Shaping a minibinder for a metal-sulfur cluster assembly factor

A tryptophan set in a loop is the most distinctive residue of this site on the target, a metal-sulfur cluster assembly factor from Chloroflexota. All structures and effects here are computed rather than measured, with each outcome resting on how a predicted interface is rated.

Target sequence: MSDTQPVFLEEDLQRVWDALKEVYDPEIGISVVDLGLVRKIEEVEGELHITMILTAPFCPLAGMIMEQARAAAQAVIDRPVRVTLGTERWDPSMMAAEERQRLGFG

Starting binder: SLAELLREFDRLYDEMERLGLINDLAEHQLRTADAYLDAVRRFEREGESEEAVREMRREAEIAIQQMIWVFMILIRMAKQ

The two are predicted to dock like this:
């Protein structure tokens, strides 16, 4: 059955961002959102695609963090959620401005 | 340079230790930094091309810089 209704609403994206804010980097203890690790959230063919990066390469916890993010997003949206690792190299300028300033990175 | 970054890494790791902030993840980062250094030394000893050595050193520098930033965050959070 073809359904022409499933379009992501702005409220859907906001719920996902809010859910992701509660996912913490286990090494640092700051939200993956506040660290700037969530680079992009987009709808592709009815699926939610989240692109994340990590604060360091070869992190042994990468799979755990990405799965926690997938599960948090999945809990608040009815679309299949996919999390993939992006290619950007993390640096402190990617942090939320308040956290960056609080921690002395400018 | 890789040498400068390793000195800073060591300094910050020692500060983490003095503040009681060393955990399993920090110890993993120390082992990872050691592995990068060992890889660069192996490339140099085994006669890899100058380009390959430069690339390995570049990768080590990037990774160690990121670890330095993480240690700085942890230290600064602990000091308020």
């Amino acid at each position: 059955m073809s359904d022409t209704q499933p379009v992501f609403l702005e409220e859907d994206l906001q719920r996902v961002w809010d859910a992701l804010k509660e996912v913490y980097d286990p090494e640092i203890g700051i939200s993956v959102v506040d660290l700037g690790l969530v680079r992009k959230i987009e709808e592709v063919e009815g699926e939610l695609h989240i692109t994340m990066i990590l604060t360091a390469p070869f992190c042994p916890l990468a799979g755990m963090i990405m799965e926690q993010a997938r599960a948090a997003a999945q809990a608040v949206i009815d679309r299949p959620v996919r999390v993939t690792l992006g290619t950007e190299r993390w640096d402190p300028s990617m942090m939320a401005a308040e956290e960056r300033q609080r921690l002395g990175f400018g | 340079s890789l040498a400068e970054l390793l000195r800073e890494f060591d300094r910050l790791y020692d500060e983490m230790e003095r503040l009681g902030l060393i955990n399993d993840l920090a110890e993993h980062q120390l082992r990872t930094a050691d592995a990068y250094l060992d890889a660069v030394r192996r490339f140099e000893r085994e006669g890899e091309s100058e380009e390959a050595v430069r690339e390995m050193r570049r990768e080590a520098e990037i990774a160690i810089q990121q670890m330095i930033w993480v240690f700085m965050i942890l230290i600064r959070m602990a000091k308020q």

Each step makes one or more replacements in the binder and is compared with the baseline, the best design so far.

Problem 1. What does Ile73Asn, in the binder's third helix, do?

Solution. The variant is predicted to bind much more weakly and is set aside. Ile73 nestles among the target's Trp90, Met95, Leu103 and Phe105, a hydrophobic patch where a polar amide would probably shed water for little return. The variant cannot be placed reliably, so its contacts are unknown.

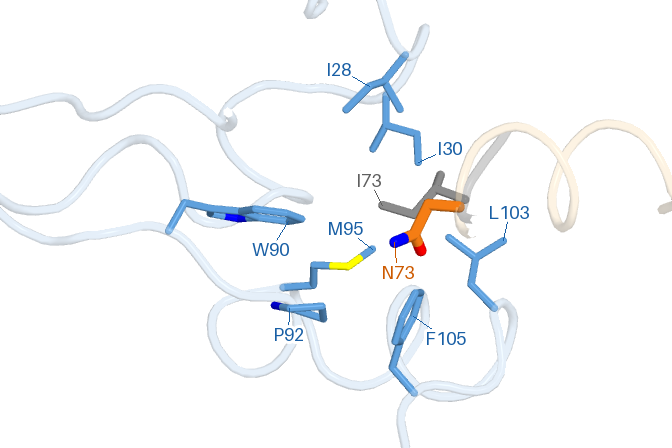
Ile73Asn is laid onto the baseline pose near target Trp90, Met95, Leu103 and Phe105, with the old side chain gray, the new one orange and target residues blue. Dashes in these pictures mark polar contacts in a single prediction; the text counts only contacts that most of the models share.

Problem 2. How does Gln29Ile, in the second helix, fare?

Solution. Predicted binding is about the same, so Gln29 stays. Glutamine hydrogen-bonds to target Glu27, whereas isoleucine finds no lasting partner. That bond may be worth little, or a new one from binder His28 to the backbone of target Phe58 may compensate.

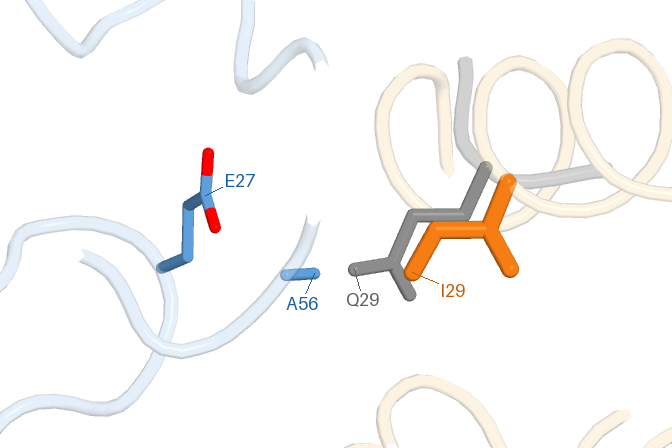
Gln29Ile is shown with target Glu27 and Ala56.

Problem 3. What follows from Met72Val, in the third helix?

Solution. The predicted stability of the complex hardly changes, and the baseline stands. Both side chains rest against target Phe105, which suggests that a shorter hydrophobic group serves this ring about equally well.

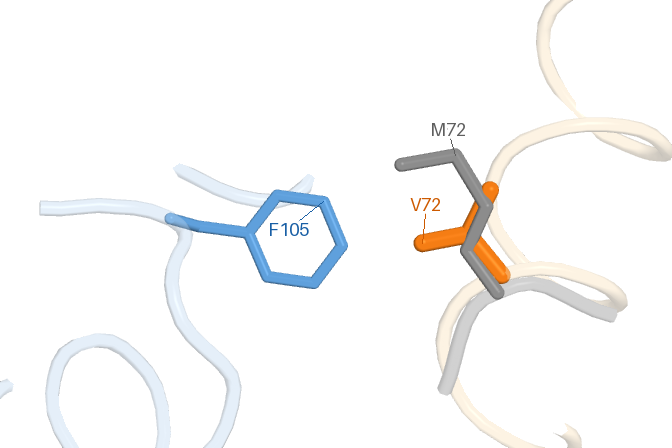
Met72Val appears beside target Phe105.

Problem 4. What happens when Leu74Ile and Arg76Leu enter the third helix together?

Solution. The result is a poorer predicted binder, and neither is kept. Ile74 leans on target Glu27, which leucine only grazes. Leu76 still touches target Leu103 but cannot make arginine's hydrogen bonds to the backbone of Leu103 and Gly104. Their loss is a plausible cause, though the replacements are not tested separately.

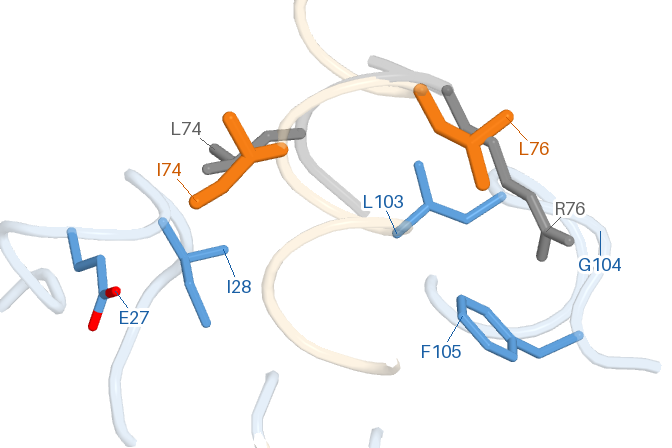
Leu74Ile and Arg76Leu are drawn with target Glu27, Ile28, Leu103 and Gly104.

Problem 5. What is the effect of Gln66Leu, midway along the third helix?

Solution. It is predicted to destabilize the complex greatly, so Gln66 remains. Glutamine lies against target Thr55 and Ala56 and hydrogen-bonds to the backbone of Trp90. Leucine is similar in size but lacks the amide, so it may leave that backbone unpartnered. No trustworthy pose is available to check this.

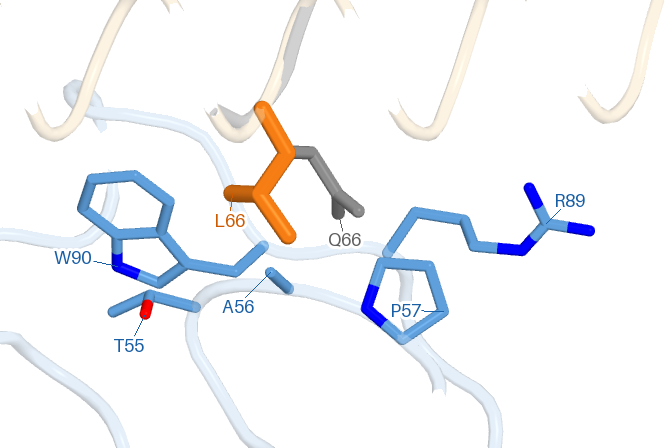
Gln66Leu is overlaid on the baseline pose near target Thr55, Ala56 and Trp90.

Problem 6. How does Ala63Thr, one turn earlier, compare?

Solution. Predicted binding is essentially level, and alanine stays. Either residue meets target Pro57, although with threonine the binder's Gln66 loses touch with target Ala56. The extra bulk seems to fit without adding anything useful.

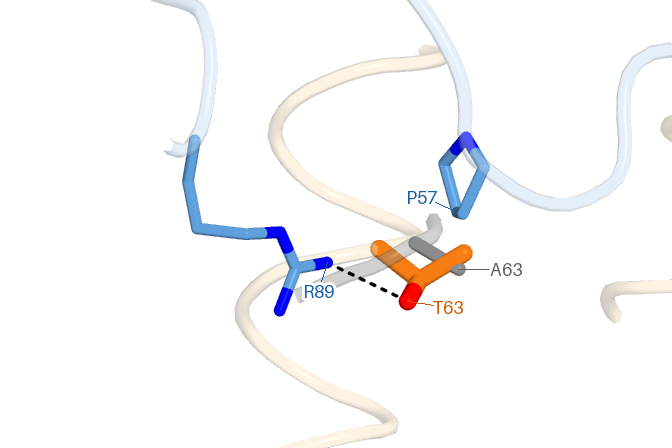
Ala63Thr is shown with target Pro57 and Arg89.

Problem 7. What does Leu74Arg, in the third helix, do?

Solution. This design is predicted to bind more tightly and becomes the baseline. Leucine merely brushes target Glu27 and Ile28, while arginine lies along Glu27 and hydrogen-bonds to its backbone. Binder Leu25 also reaches target Pro60. A long, positively charged donor probably suits this acidic loop better than a hydrocarbon does.

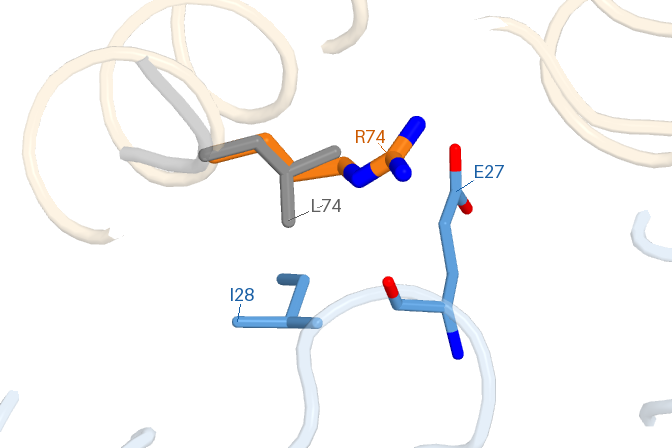
Leu74Arg appears beside target Glu27 and Ile28.

Problem 8. With Arg74 in place, how does Ala63Gln fare?

Solution. It is predicted to bind more weakly and is dropped. Glutamine touches target Pro57 just as alanine does, so the contacts do not explain the result. A long polar side chain may be awkward to house beside the proline ring.

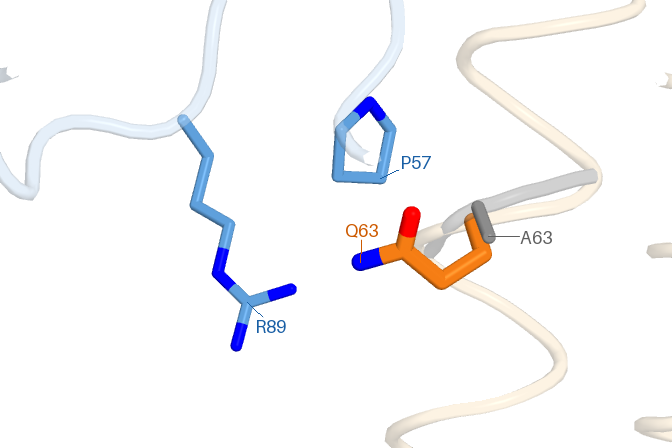
Ala63Gln is drawn with target Pro57 and Arg89.

Problem 9. What comes of Met77Tyr, near the end of the third helix?

Solution. A much poorer predicted binder results, and Met77 is retained. Methionine touches target Ile30, and tyrosine keeps that contact while adding Arg102 and Leu103. The wider reach does not account for the decline, but a rigid ring with a hydroxyl may fit badly where a flexible chain can adapt.

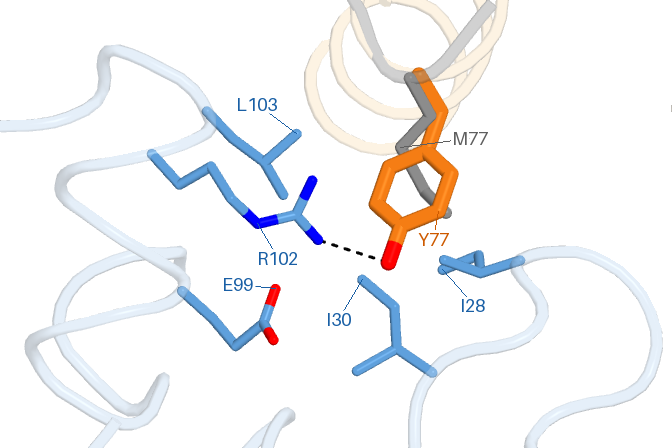
Met77Tyr is shown among target Ile30, Arg102 and Leu103.

Problem 10. What do Glu27Arg, in the binder's second helix, and Ala63Gly do together?

Solution. They are predicted to stabilize the complex, and both enter the baseline. Binder position 27 has no persistent target contact with either residue. Gly63 only skims target Pro57, while binder Tyr36 now reaches that proline and binder Val70 meets target Thr55. Removing the methyl group may let the helices settle closer, though the charge reversal could also contribute indirectly.

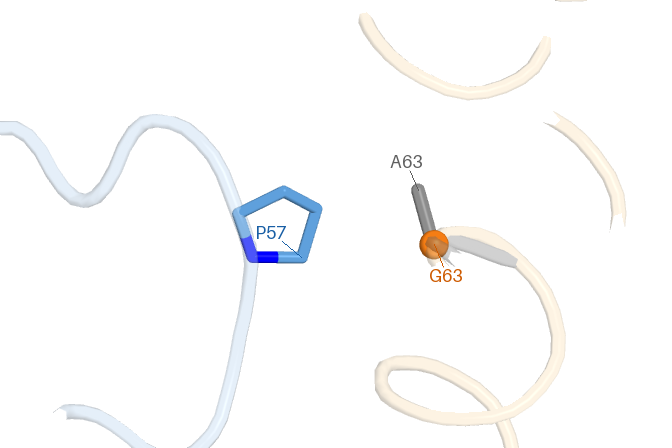
Ala63Gly appears beside target Pro57.

Problem 11. How does the third helix take Glu59Gln with Arg76Trp?

Solution. The pair is predicted to destabilize the complex severely and is discarded. The salt bridge from Glu59 to target Arg89 becomes a hydrogen bond. Trp76 rests on target Arg102 and Leu103 but lacks arginine's bond to the Leu103 backbone, and binder Gln80 loses its bonds to Arg102. Either replacement could be responsible, since both give up polar interactions.

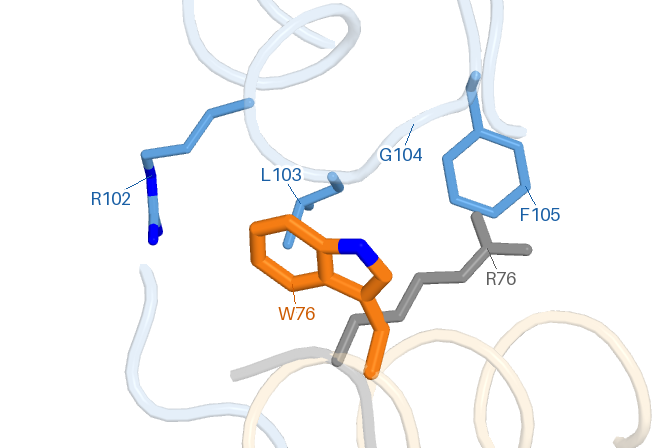
Arg76Trp is drawn with target Arg102, Leu103, Gly104 and Phe105.

Problem 12. What is the effect of Gly63Thr?

Solution. The variant is predicted to bind more weakly, so glycine stays. Threonine presses on target Pro57, while binder Tyr36 and Met67 lose contact with it, as if the side chain were a spacer. Since threonine and alanine are about level in step 6, this supports a role for glycine in the gain at step 10.

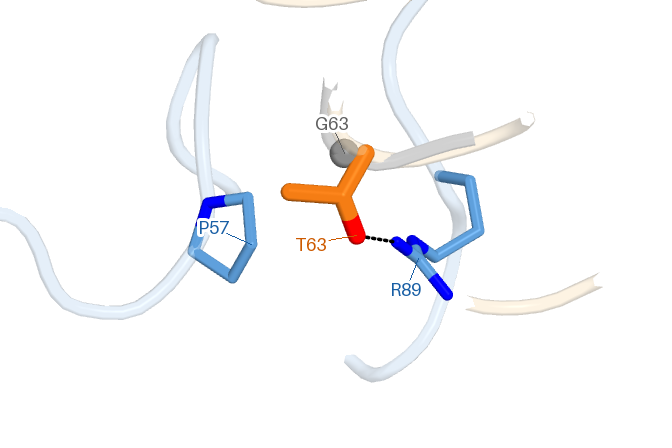
Gly63Thr is shown with target Pro57 and Arg89.

Problem 13. What follows from Tyr36Phe, in the second helix, with Val70Lys, in the third?

Solution. This is a far poorer predicted binder, and the baseline holds. Phe36 preserves tyrosine's contacts with target Pro57 and Phe58. Val70 sits against target Glu27, Ile28 and Thr55, where lysine adds a salt bridge to Glu27 and a hydrogen bond to Thr55. Burying its charge may cost more than those bonds repay, although the lost tyrosine hydroxyl could matter too.

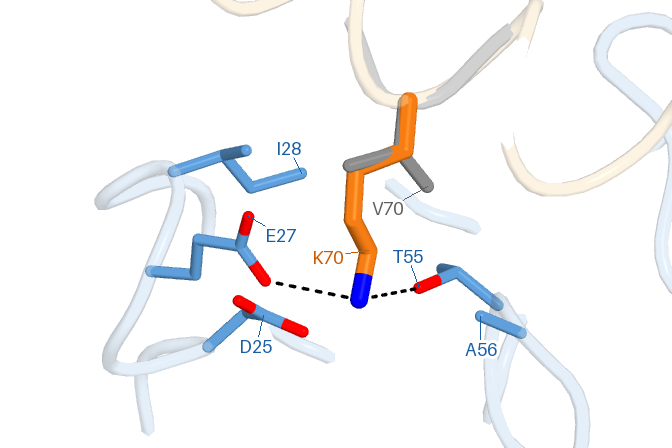
Val70Lys appears among target Glu27, Ile28 and Thr55.

Problem 14. How do Leu25Arg, in the second helix, and Trp69Ser, in the third, fare?

Solution. The design is predicted to bind far more weakly, and neither is adopted. Leu25 touches target Glu27, Pro60 and Leu61. Arginine gives up the latter pair while forming salt bridges to target Asp25 and Glu27. Ser69 still meets target Trp90 and Pro92 but lacks tryptophan's reach to Asp91 and Phe105. Lost hydrophobic coverage at either position may outweigh the new charge pairing.

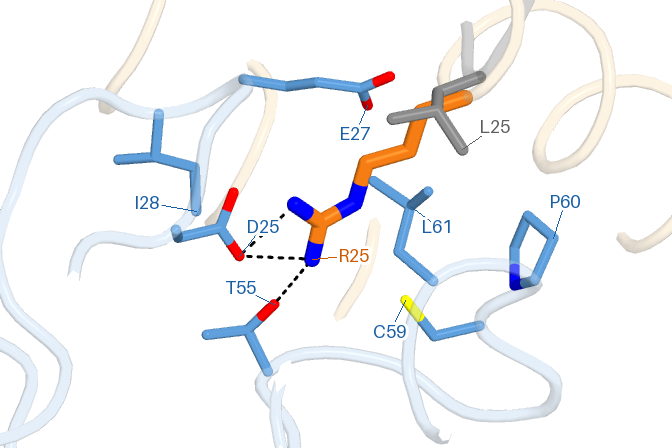
Leu25Arg is drawn with target Asp25, Glu27, Pro60 and Leu61.

Problem 15. What does Gln29Tyr do alongside Ile62Glu, in the third helix?

Solution. Predicted binding is much the same, leaving the baseline in place. Tyr29 retains a hydrogen bond to target Glu27 and also lies against it and Ala56. Glu62 keeps isoleucine's contact with target Arg89 and adds a salt bridge. These additions may only repay the cost of displacing water, or the replacements may offset each other.

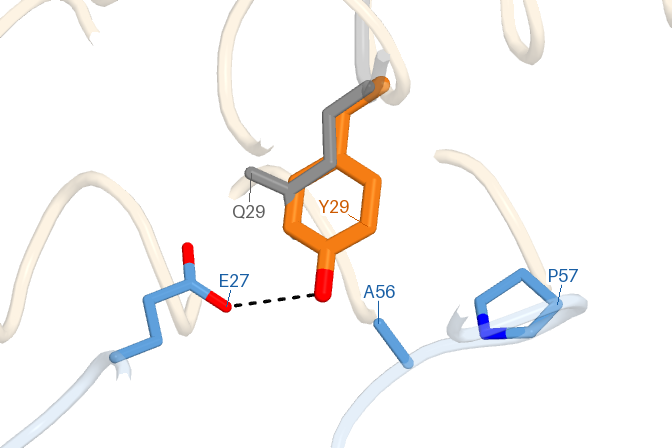
Gln29Tyr is shown with target Glu27, Ala56 and Pro57.

Problem 16. What comes of pairing Leu25Tyr with Gln66Trp?

Solution. Together they are predicted to destabilize the complex sharply, and both are dropped. Tyr25 trades target Pro60 for Pro26. Trp66 keeps the bond to the target's Trp90 backbone and spreads over Thr55, Ala56, Pro57 and Arg89. Meanwhile binder His28 loses target Pro60, and binder Tyr36 loses Pro57 and Phe58, suggesting that one or both new rings push the second helix away.

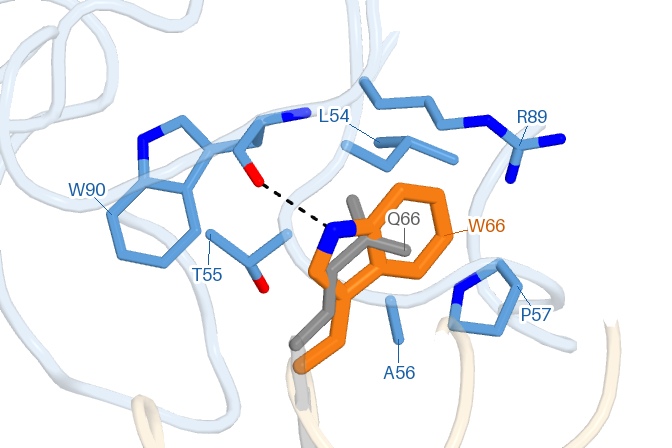
Gln66Trp appears among target Thr55, Ala56, Pro57, Arg89 and Trp90.

Problem 17. How does Gln29His compare?

Solution. It gives a better predicted binder, which becomes the baseline. Histidine keeps the hydrogen bond to target Glu27 and also rests against that residue, while binder Arg74 ceases to pack there. A compact polar ring may fit especially well. Tyrosine makes similar contacts in step 15 without a net gain, so contacts alone do not settle the reason.

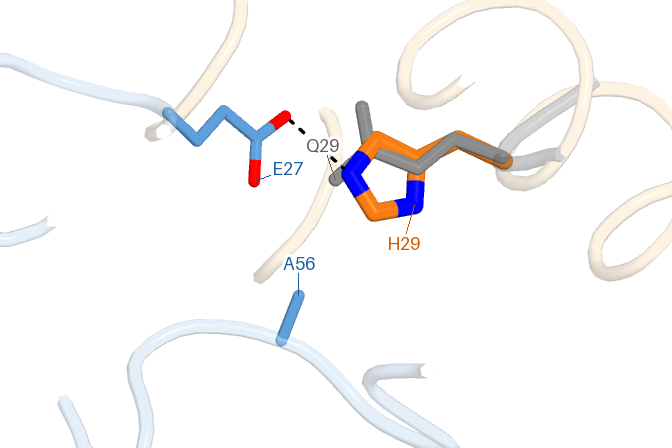
Gln29His is drawn with target Glu27 and Ala56.

The best design overall carries Glu27Arg, Gln29His, Ala63Gly and Leu74Arg. It is predicted to bind much more tightly than the start, and its interface is modelled with confidence.

Final binder: SLAELLREFDRLYDEMERLGLINDLARHHLRTADAYLDAVRRFEREGESEEAVREMRREAEIGIQQMIWVFMIRIRMAKQ

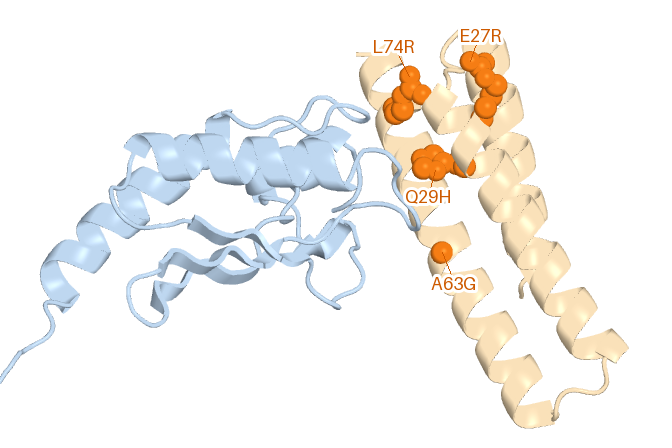
The whole final complex has the target in pale blue and the binder in pale orange, with side chains that differ from the start as orange spheres.

For this target, the predictions favor a hydrophobic face on the binder's third helix. Ile73 lies against target Trp90, Leu103 and Phe105, with flexible Met77 beside target Ile30. Trp69 and Val70 extend this face and Leu25 adds coverage from the second helix, although the evidence for these comes from paired replacements. Position 72 accepts methionine or valine.

Around that face, the predictions favor polar binder side chains that reach the target's backbone: Gln66 to Trp90, Arg74 to Glu27 and, less certainly, Arg76 to Leu103. Histidine at binder position 29 suits target Glu27, and Glu59 offers an acidic partner to target Arg89. Glycine at binder position 63 appears to leave room for target Pro57.

The predictions disfavor polar or charged groups within the hydrophobic face, large rings in place of slimmer side chains at positions such as 77, and the loss of bonds to the target's backbone. Added contacts alone are a poor guide, since several variants gain them and are still predicted to bind much more weakly.